The target is the phosphocarrier protein HPr from Rhodospirillales.

Target sequence: MTIKKELEIINQRGLHARAASKLVDVVKKYKSRVTVSKSGQKVTGNSILGLMMLAAGFGDKVIFEVTGEDEQESFEAIKILINNRFDEE

Starting nanobody, numbered sequentially along the chain: QVQLQESGGGLVQPGGSLRLSCAASGDTSNIHLRGWYRQSPGKQRELVATIFIDGETLHVYSVKGRFTISRENAKNAWYLQMNSLKPEDTGVYYCHAFFPSGGRSWGQGTQVTVSS

A model of the two together, with the target as the first chain:
């Protein structure tokens, strides 16, 4: 089974290097595979450079696809991080 | 194979505090994730906080700064300190354990009611 959900980037600096690093740290705590998409581009959720290449800024919508035994737990953690504005504000 | 038992719930006035405890018994050496979920009336169960093996924590935005998850490895226990409680925190709180094999354990739930 796969979770596929859209989340909005709400930190002012968007998915820059520090935010991407924090997202990768969260993704790596879980066994599920994460794919992140914006505007037709797909990247793996465990690549800081990949995530930065999405150029996702404040207000941008990004699709998360999460697949694995802990997909529910992984997605909920990702949602928490994003809604906490990557702990930047 | 792991059994979880919550304690510490109850009735409290707005602004008050409660400390929830989760005691784990059985083969606790394999727990990968430790957490707290809650279910408010009319809503689905939601993650409140989790503590990872390395000690890092995550808290849902609505409780950040008010709730703190912690653990005590010697007692196979983890806790949720709930401060500055609000009526919207009312619900049944469940401790949660996730295993490397993909299995999950849940406690039976403890009621938290925040009401004047």

All structures and changes in binding described here are computed predictions, not laboratory measurements.

## Variant 1: G102N

If G102N is introduced into CDR3, the predicted verdict for binding is a large improvement. The binder's Gly102 only grazes the target's Glu69, and Asn102 makes no stable contact, so the contacts leave the gain unexplained. Replacing a flexible glycine may restrain the loop. This variant becomes the incumbent, the design on which later substitutions are made.

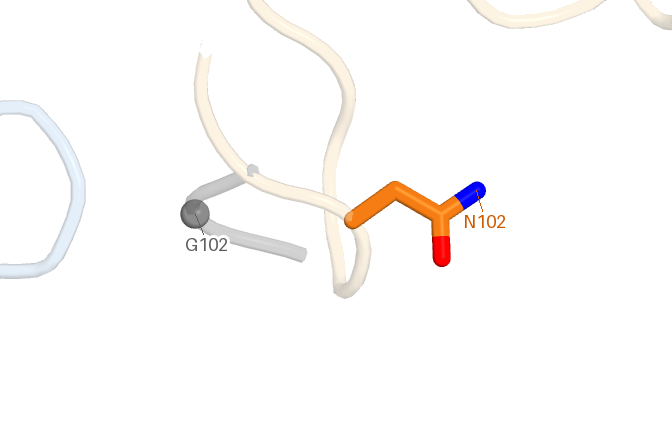
G102N, with the old binder superposed on the new pose and no target residue near enough to draw; close-ups show old side chains in gray, new ones in orange and target residues in blue. Dashes in these pictures mark polar contacts in a single prediction; the text goes by what most predictions agree on, which may be fewer bonds.

## Variant 2: F98N and R104K

Under F98N and R104K, both in CDR3, interaction with the target is predicted to be strongly disfavoured. In the incumbent, Phe98 lies against the target's Glu69, Asp70 and Glu73, while Arg104 hydrogen-bonds to the Glu69 backbone and forms a salt bridge with Glu73. The variant cannot be placed reliably on this acidic patch and is discarded.

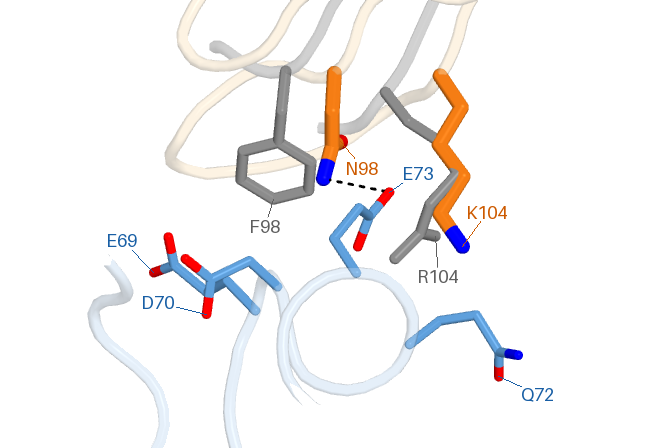
F98N and R104K beside target residues Glu69, Asp70, Gln72 and Glu73.

## Variant 3: F98N

Against the incumbent, F98N alone is predicted to bind far more weakly. Again no dependable pose emerges, so this substitution suffices for the loss. The phenyl ring probably covers the carbon portions of the target's acidic residues in a way that a small amide cannot. Phe98 stays.

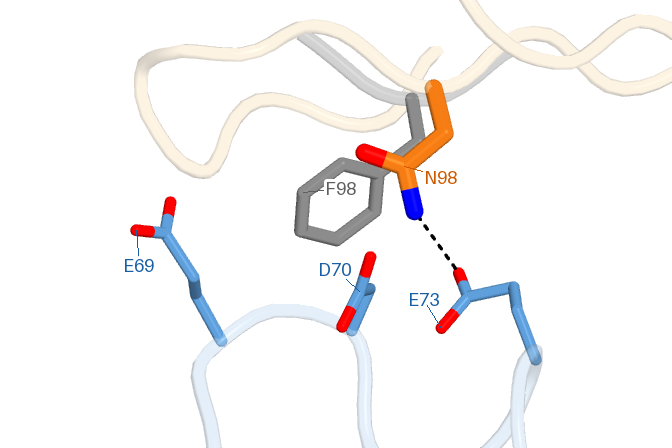
F98N beside target residues Glu69, Asp70 and Glu73.

## Variant 4: E56Q and L58M

If E56Q and L58M are introduced into CDR2, the expected verdict is impaired binding. The binder's Gln56 touches and hydrogen-bonds to the target's Lys29, but forfeits the salt bridge of Glu56. Met58 retains leucine's contacts with the target's Ala77 and Ile80 and also reaches Val26 and Leu81. Lost charge pairing or methionine's flexibility may outweigh that wider reach, and neither substitution is kept.

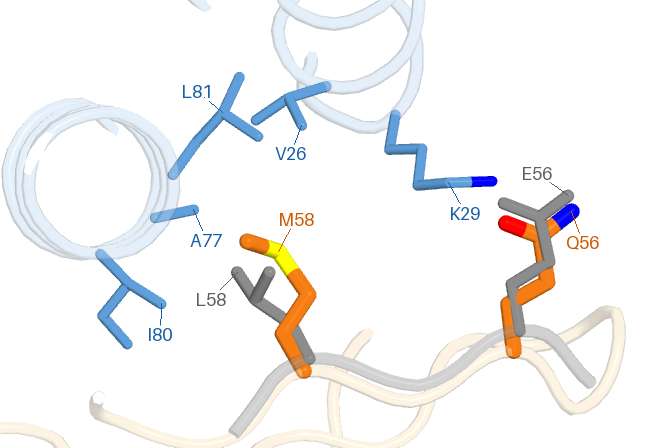
L58M and E56Q among target residues Val26, Lys29, Ala77, Ile80 and Leu81.

## Variant 5: H32K and L33Y

Under H32K and L33Y in CDR1, the modelled interaction is favoured. The binder's Lys32 gives up histidine's hydrogen bond to the target's Lys29 backbone, resting against Tyr30 as well as Lys31. Tyr33 preserves leucine's contacts with the target's Tyr30 and Glu73, and adds packing and a hydrogen bond to Asp70, plausibly because a hydroxyl-tipped ring suits this aromatic and acidic surface.

Elsewhere, the binder's Pro100 gains a backbone hydrogen bond to Lys31, while Leu58 loses Ile80 and Phe98 loses Glu73. The pair enters the incumbent with the credit undivided.

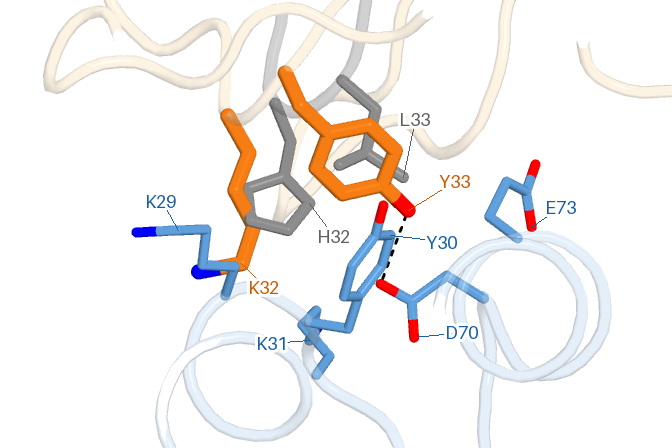
L33Y and H32K with target residues Lys29, Tyr30, Lys31, Asp70 and Glu73.

## Variant 6: F98W and R104K

Relative to the incumbent, F98W with R104K is predicted to bind more weakly. The binder's Trp98 touches only the target's Lys31, relinquishing Glu69 and Asp70. Lys104 keeps the Glu73 salt bridge but not the bond to the Glu69 backbone, and Pro100 loses its bond to Lys31. A larger ring and a simpler cation appear to fit CDR3 less well, and the pair is dropped.

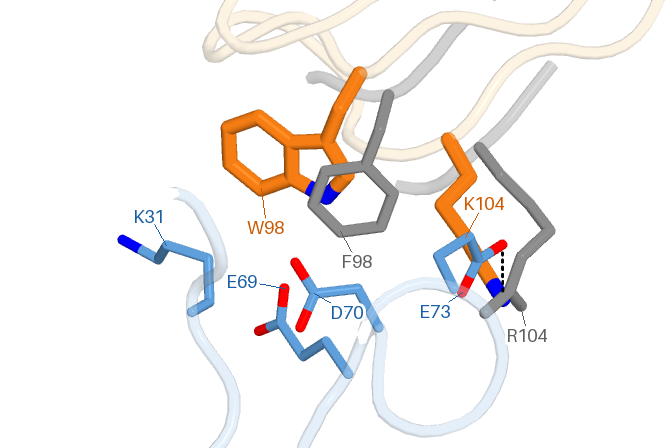
F98W and R104K with target residues Lys31, Glu69, Asp70 and Glu73.

## Variant 7: Y33L and P100S

If Y33L in CDR1 is combined with P100S in CDR3, the predicted verdict is severe impairment. The binder's Leu33 cannot hydrogen-bond to the target's Asp70, and Ser100 lacks proline's backbone bond to Lys31. The binder's Lys32 leaves Tyr30 and Lys31 to pair with Asp70. This new salt bridge and some recovered packing apparently fail to compensate, so the incumbent stands.

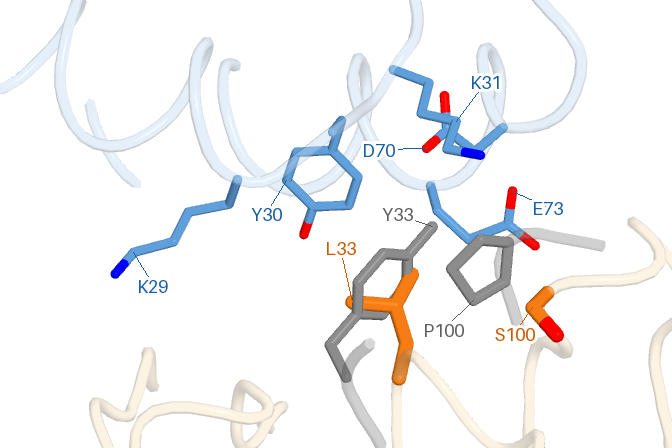
Y33L and P100S with target residues Lys29, Tyr30, Lys31, Asp70 and Glu73.

## Variant 8: S101T

Under S101T in CDR3, predicted interaction is essentially unaffected. Neither serine nor threonine engages the target steadily, so the added methyl group presumably has little to act on. Ser101 is retained.

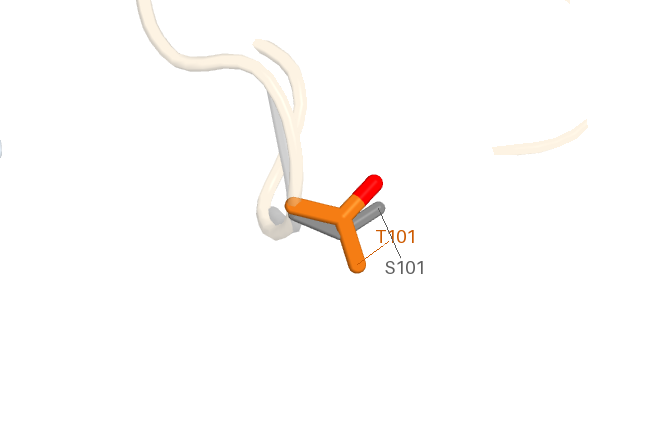
S101T, with no target residue close enough to be drawn.

## Variant 9: P100G and R104T

Compared with the incumbent, P100G with R104T is expected to bind far more weakly. Both CDR3 positions lose their polar bonds: Gly100 merely brushes the target's Lys31, as Thr104 does Glu73. The binder's Lys32 also disengages from Tyr30 and Lys31. Threonine is short and uncharged, and glycine may loosen the loop. Neither is carried forward.

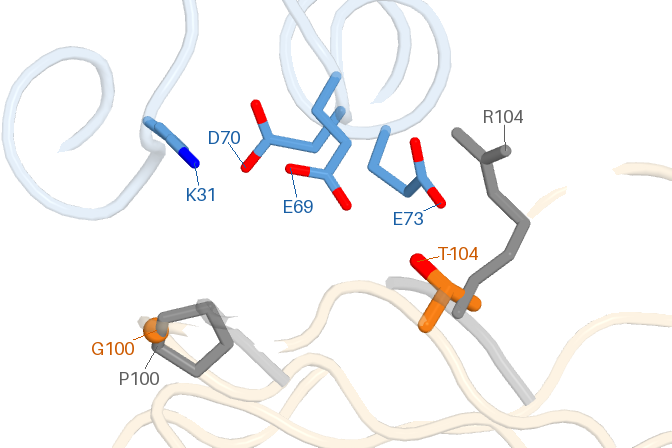
R104T and P100G with target residues Lys31, Glu69, Asp70 and Glu73.

## Variant 10: Y33K and F52Y

If Y33K in CDR1 accompanies F52Y in CDR2, the computed verdict is a large impairment. The binder's Lys33 forms a salt bridge with the target's Asp70 but loses tyrosine's packing against Asp70 and Glu73, and Lys32 again leaves Tyr30 and Lys31. Tyr52 keeps phenylalanine's contacts with the target's Lys29 and Tyr30 and adds a hydrogen bond to the latter. The missing ring at position 33 is thus the likelier cause, and the pair is rejected.

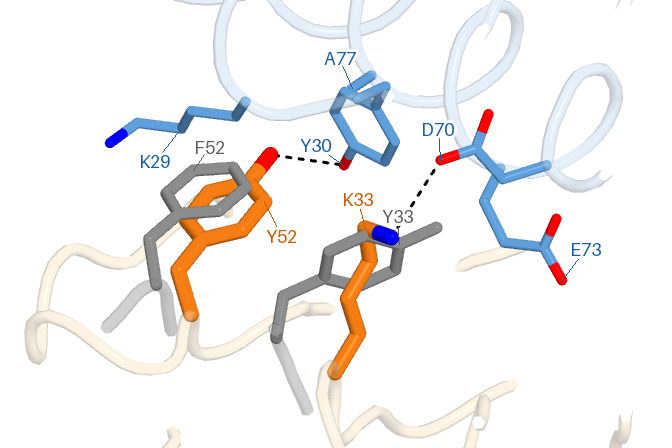
Y33K and F52Y with target residues Lys29, Tyr30, Asp70, Glu73 and Ala77.

## Variant 11: F98Y and G103A

Under F98Y and G103A in CDR3, interaction is predicted to be disfavoured. The binder's Tyr98 keeps the target's Asp70 but loses Lys31 and Glu69, and Ala103 lacks glycine's faint contact with Glu69. Asn102 now engages Lys31 and Glu69, while Tyr33 loses its packing against Asp70. Either substitution could be shifting the loop, and the incumbent is unchanged.

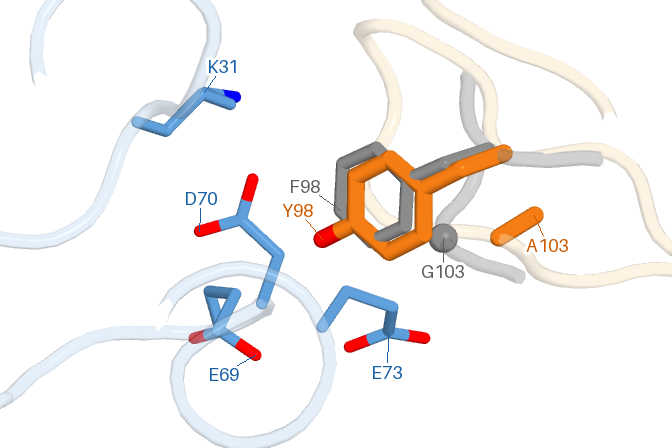
F98Y and G103A with target residues Lys31, Glu69, Asp70 and Glu73.

## Variant 12: E56K and F98V

Against the incumbent, E56K in CDR2 with F98V in CDR3 is predicted to bind far more weakly. No reliable complex is obtained. Lysine would replace a salt bridge to the target's Lys29 with like charges, and valine removes the ring from the acidic patch. Either might be responsible, and both are discarded.

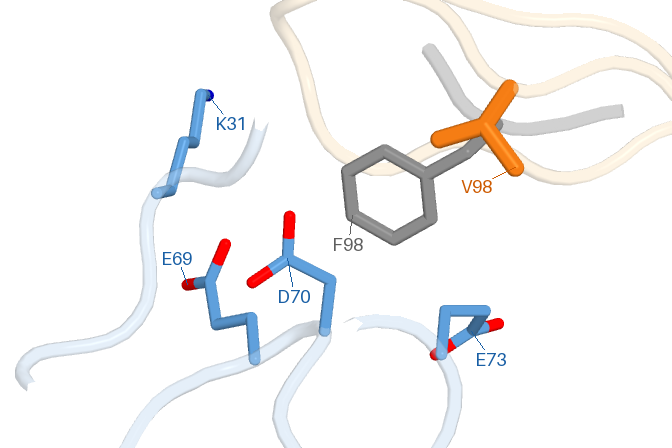
F98V beside target residues Lys31, Glu69, Asp70 and Glu73.

## Variant 13: Y33F and G103S

If Y33F in CDR1 and G103S in CDR3 are introduced, the expected verdict is severe impairment. The binder's Phe33 still meets the target's Tyr30 and Glu73 but loses Asp70, and Ser103 makes no stable contact. Lys32 disengages once more, while the binder's Tyr37 gains a hydrogen bond to Glu76. The Tyr33 hydroxyl may help position CDR1, although disturbance from serine cannot be excluded. The incumbent remains.

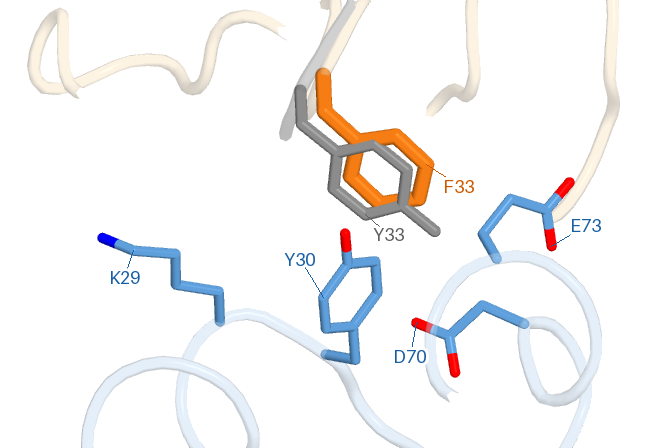
Y33F with target residues Lys29, Tyr30, Asp70 and Glu73.

## Variant 14: F52S and R104Y

Under F52S in CDR2 and R104Y in CDR3, the modelled interaction is strongly disfavoured. The pose is too uncertain to interpret. Serine removes the ring that meets the target's Lys29 and Tyr30, and tyrosine lacks the charge that pairs with Glu73. Both are set aside.

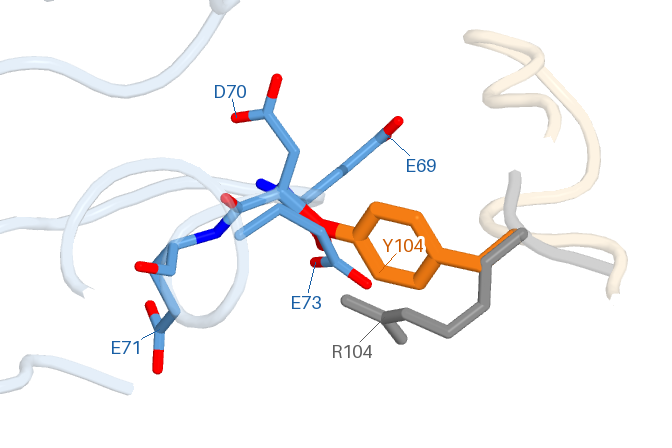
R104Y beside target residues Glu69, Asp70, Glu71 and Glu73.

## Variant 15: F52Y and P100R

Relative to the incumbent, F52Y in CDR2 with P100R in CDR3 is predicted to bind more strongly. The binder's Tyr52 again adds a hydrogen bond to the target's Tyr30 without sacrificing packing. Arg100 preserves the backbone bond to Lys31, so proline is not required for it. The binder's Leu58 and Phe98 regain Ile80 and Glu73 respectively, and Asn102 hydrogen-bonds to Lys31.

The hydroxyl is a plausible contributor, but neither substitution is tested alone. Together they define the new incumbent.

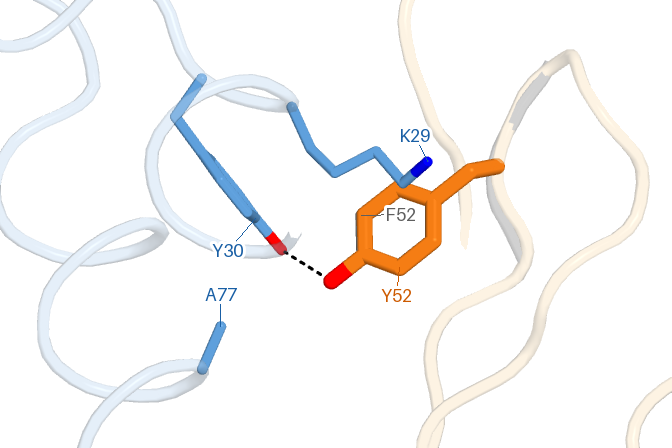
F52Y with target residues Lys29, Tyr30 and Ala77.

## Variant 16: L58W and F98A

If L58W in CDR2 joins F98A in CDR3, the predicted verdict is a large impairment. No trustworthy pose results. Tryptophan may crowd the target's helix at Ala77 and Ile80, but losing the ring at position 98 could be enough, as with F98N. Neither is kept.

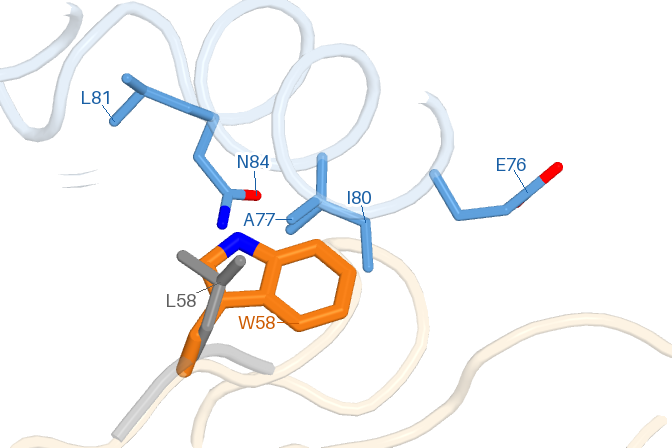
L58W, superposed on the earlier design's pose, with target residues Glu76, Ala77, Ile80, Leu81 and Asn84.

## Variant 17: K32W and R104K

Under K32W in CDR1 and R104K in CDR3, interaction is predicted to be disfavoured. The binder's Trp32 touches the target's Lys31 but not Tyr30, and Lys104 again pairs with Glu73 while missing the Glu69 backbone. Packing of Tyr33 against Asp70 and Phe98 against Glu73 also lapses. Arginine's branched head probably bridges partners that lysine cannot serve together. The incumbent stands.

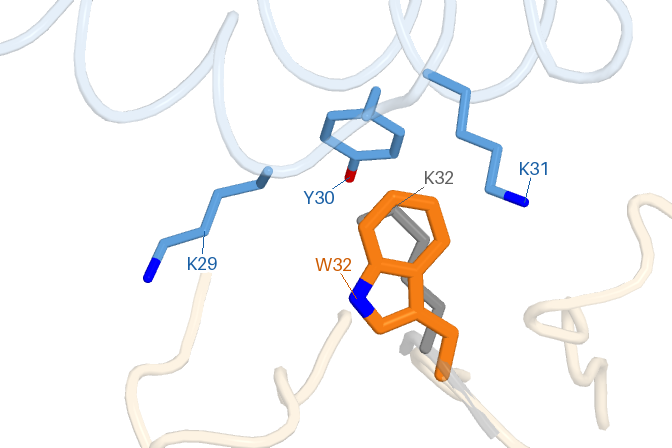
K32W with target residues Lys29, Tyr30 and Lys31.

## Variant 18: Y52H and N102Q

Compared with the incumbent, Y52H in CDR2 with N102Q in CDR3 is expected to bind far more weakly. The binder cannot be positioned with confidence. Histidine may be too small to replace tyrosine against the target's Lys29 and Tyr30, and glutamine too long to reproduce asparagine's contacts with Lys31 and Glu69. Both are dropped.

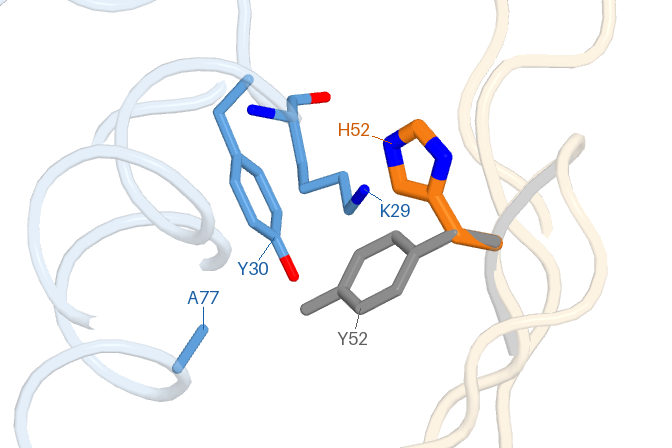
Y52H, superposed on the earlier design's pose, with target residues Lys29, Tyr30 and Ala77.

## Variant 19: E56Q and F98Y

If E56Q in CDR2 and F98Y in CDR3 are introduced, the predicted verdict is little or no change. The binder's Gln56 loses the salt bridge to the target's Lys29, Tyr98 keeps Asp70 and Glu73 but not Glu69, and Asn102 loses Lys31 and Glu69. Lys32 gains a hydrogen bond to the Lys29 backbone, but the contacts do not clearly explain this tolerance. It cautions against blaming E56Q or F98Y alone for earlier losses. The incumbent is retained.

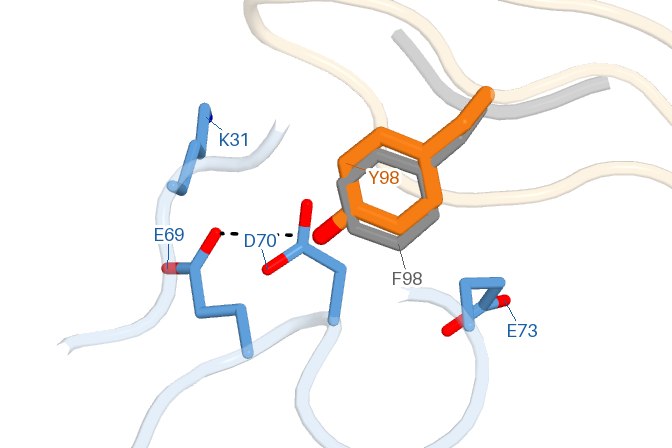
F98Y with target residues Lys31, Glu69, Asp70 and Glu73.

## What the predictions favour

The best design is variant 15, which carries H32K, L33Y, F52Y, P100R and G102N. Its interface is modelled with confidence, and it is predicted to bind far better than the starting nanobody.

Final sequence: QVQLQESGGGLVQPGGSLRLSCAASGDTSNIKYRGWYRQSPGKQRELVATIYIDGETLHVYSVKGRFTISRENAKNAWYLQMNSLKPEDTGVYYCHAFFRSNGRSWGQGTQVTVSS

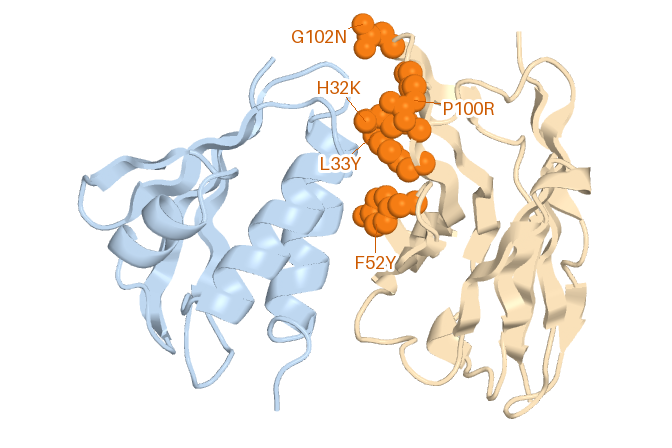
The final complex, with the target in pale blue, the binder in pale orange and side chains that differ from the start as orange spheres.

At the target's acidic loop and adjoining helix (Glu69, Asp70 and Glu73), the predictions favour aromatic cover with hydrogen-bond donors, supplied by the binder's Tyr33, His96, Phe98 and Arg104. Around the target's Lys29, Tyr30 and Lys31, they favour the binder's Lys32 and Tyr52, a backbone bond from position 100, and the short amide of Asn102. The binder's Asp54 and Glu56 pair with Lys29, although the charge at 56 appears dispensable in at least one setting.

The binder's Leu47, Leu58 and Val60 provide hydrophobic contact with the target's helix around Ile80, while His59 and Tyr61 bond to Asn84 and Lys64 pairs with Asp87. Of these binder residues, only Leu58 is varied.

The predictions argue most directly against removing the ring at binder position 98. With the caveat that these substitutions come in pairs, they also disfavour replacing Tyr33 or Arg104, shrinking the ring at 52, or giving up glycine at 103.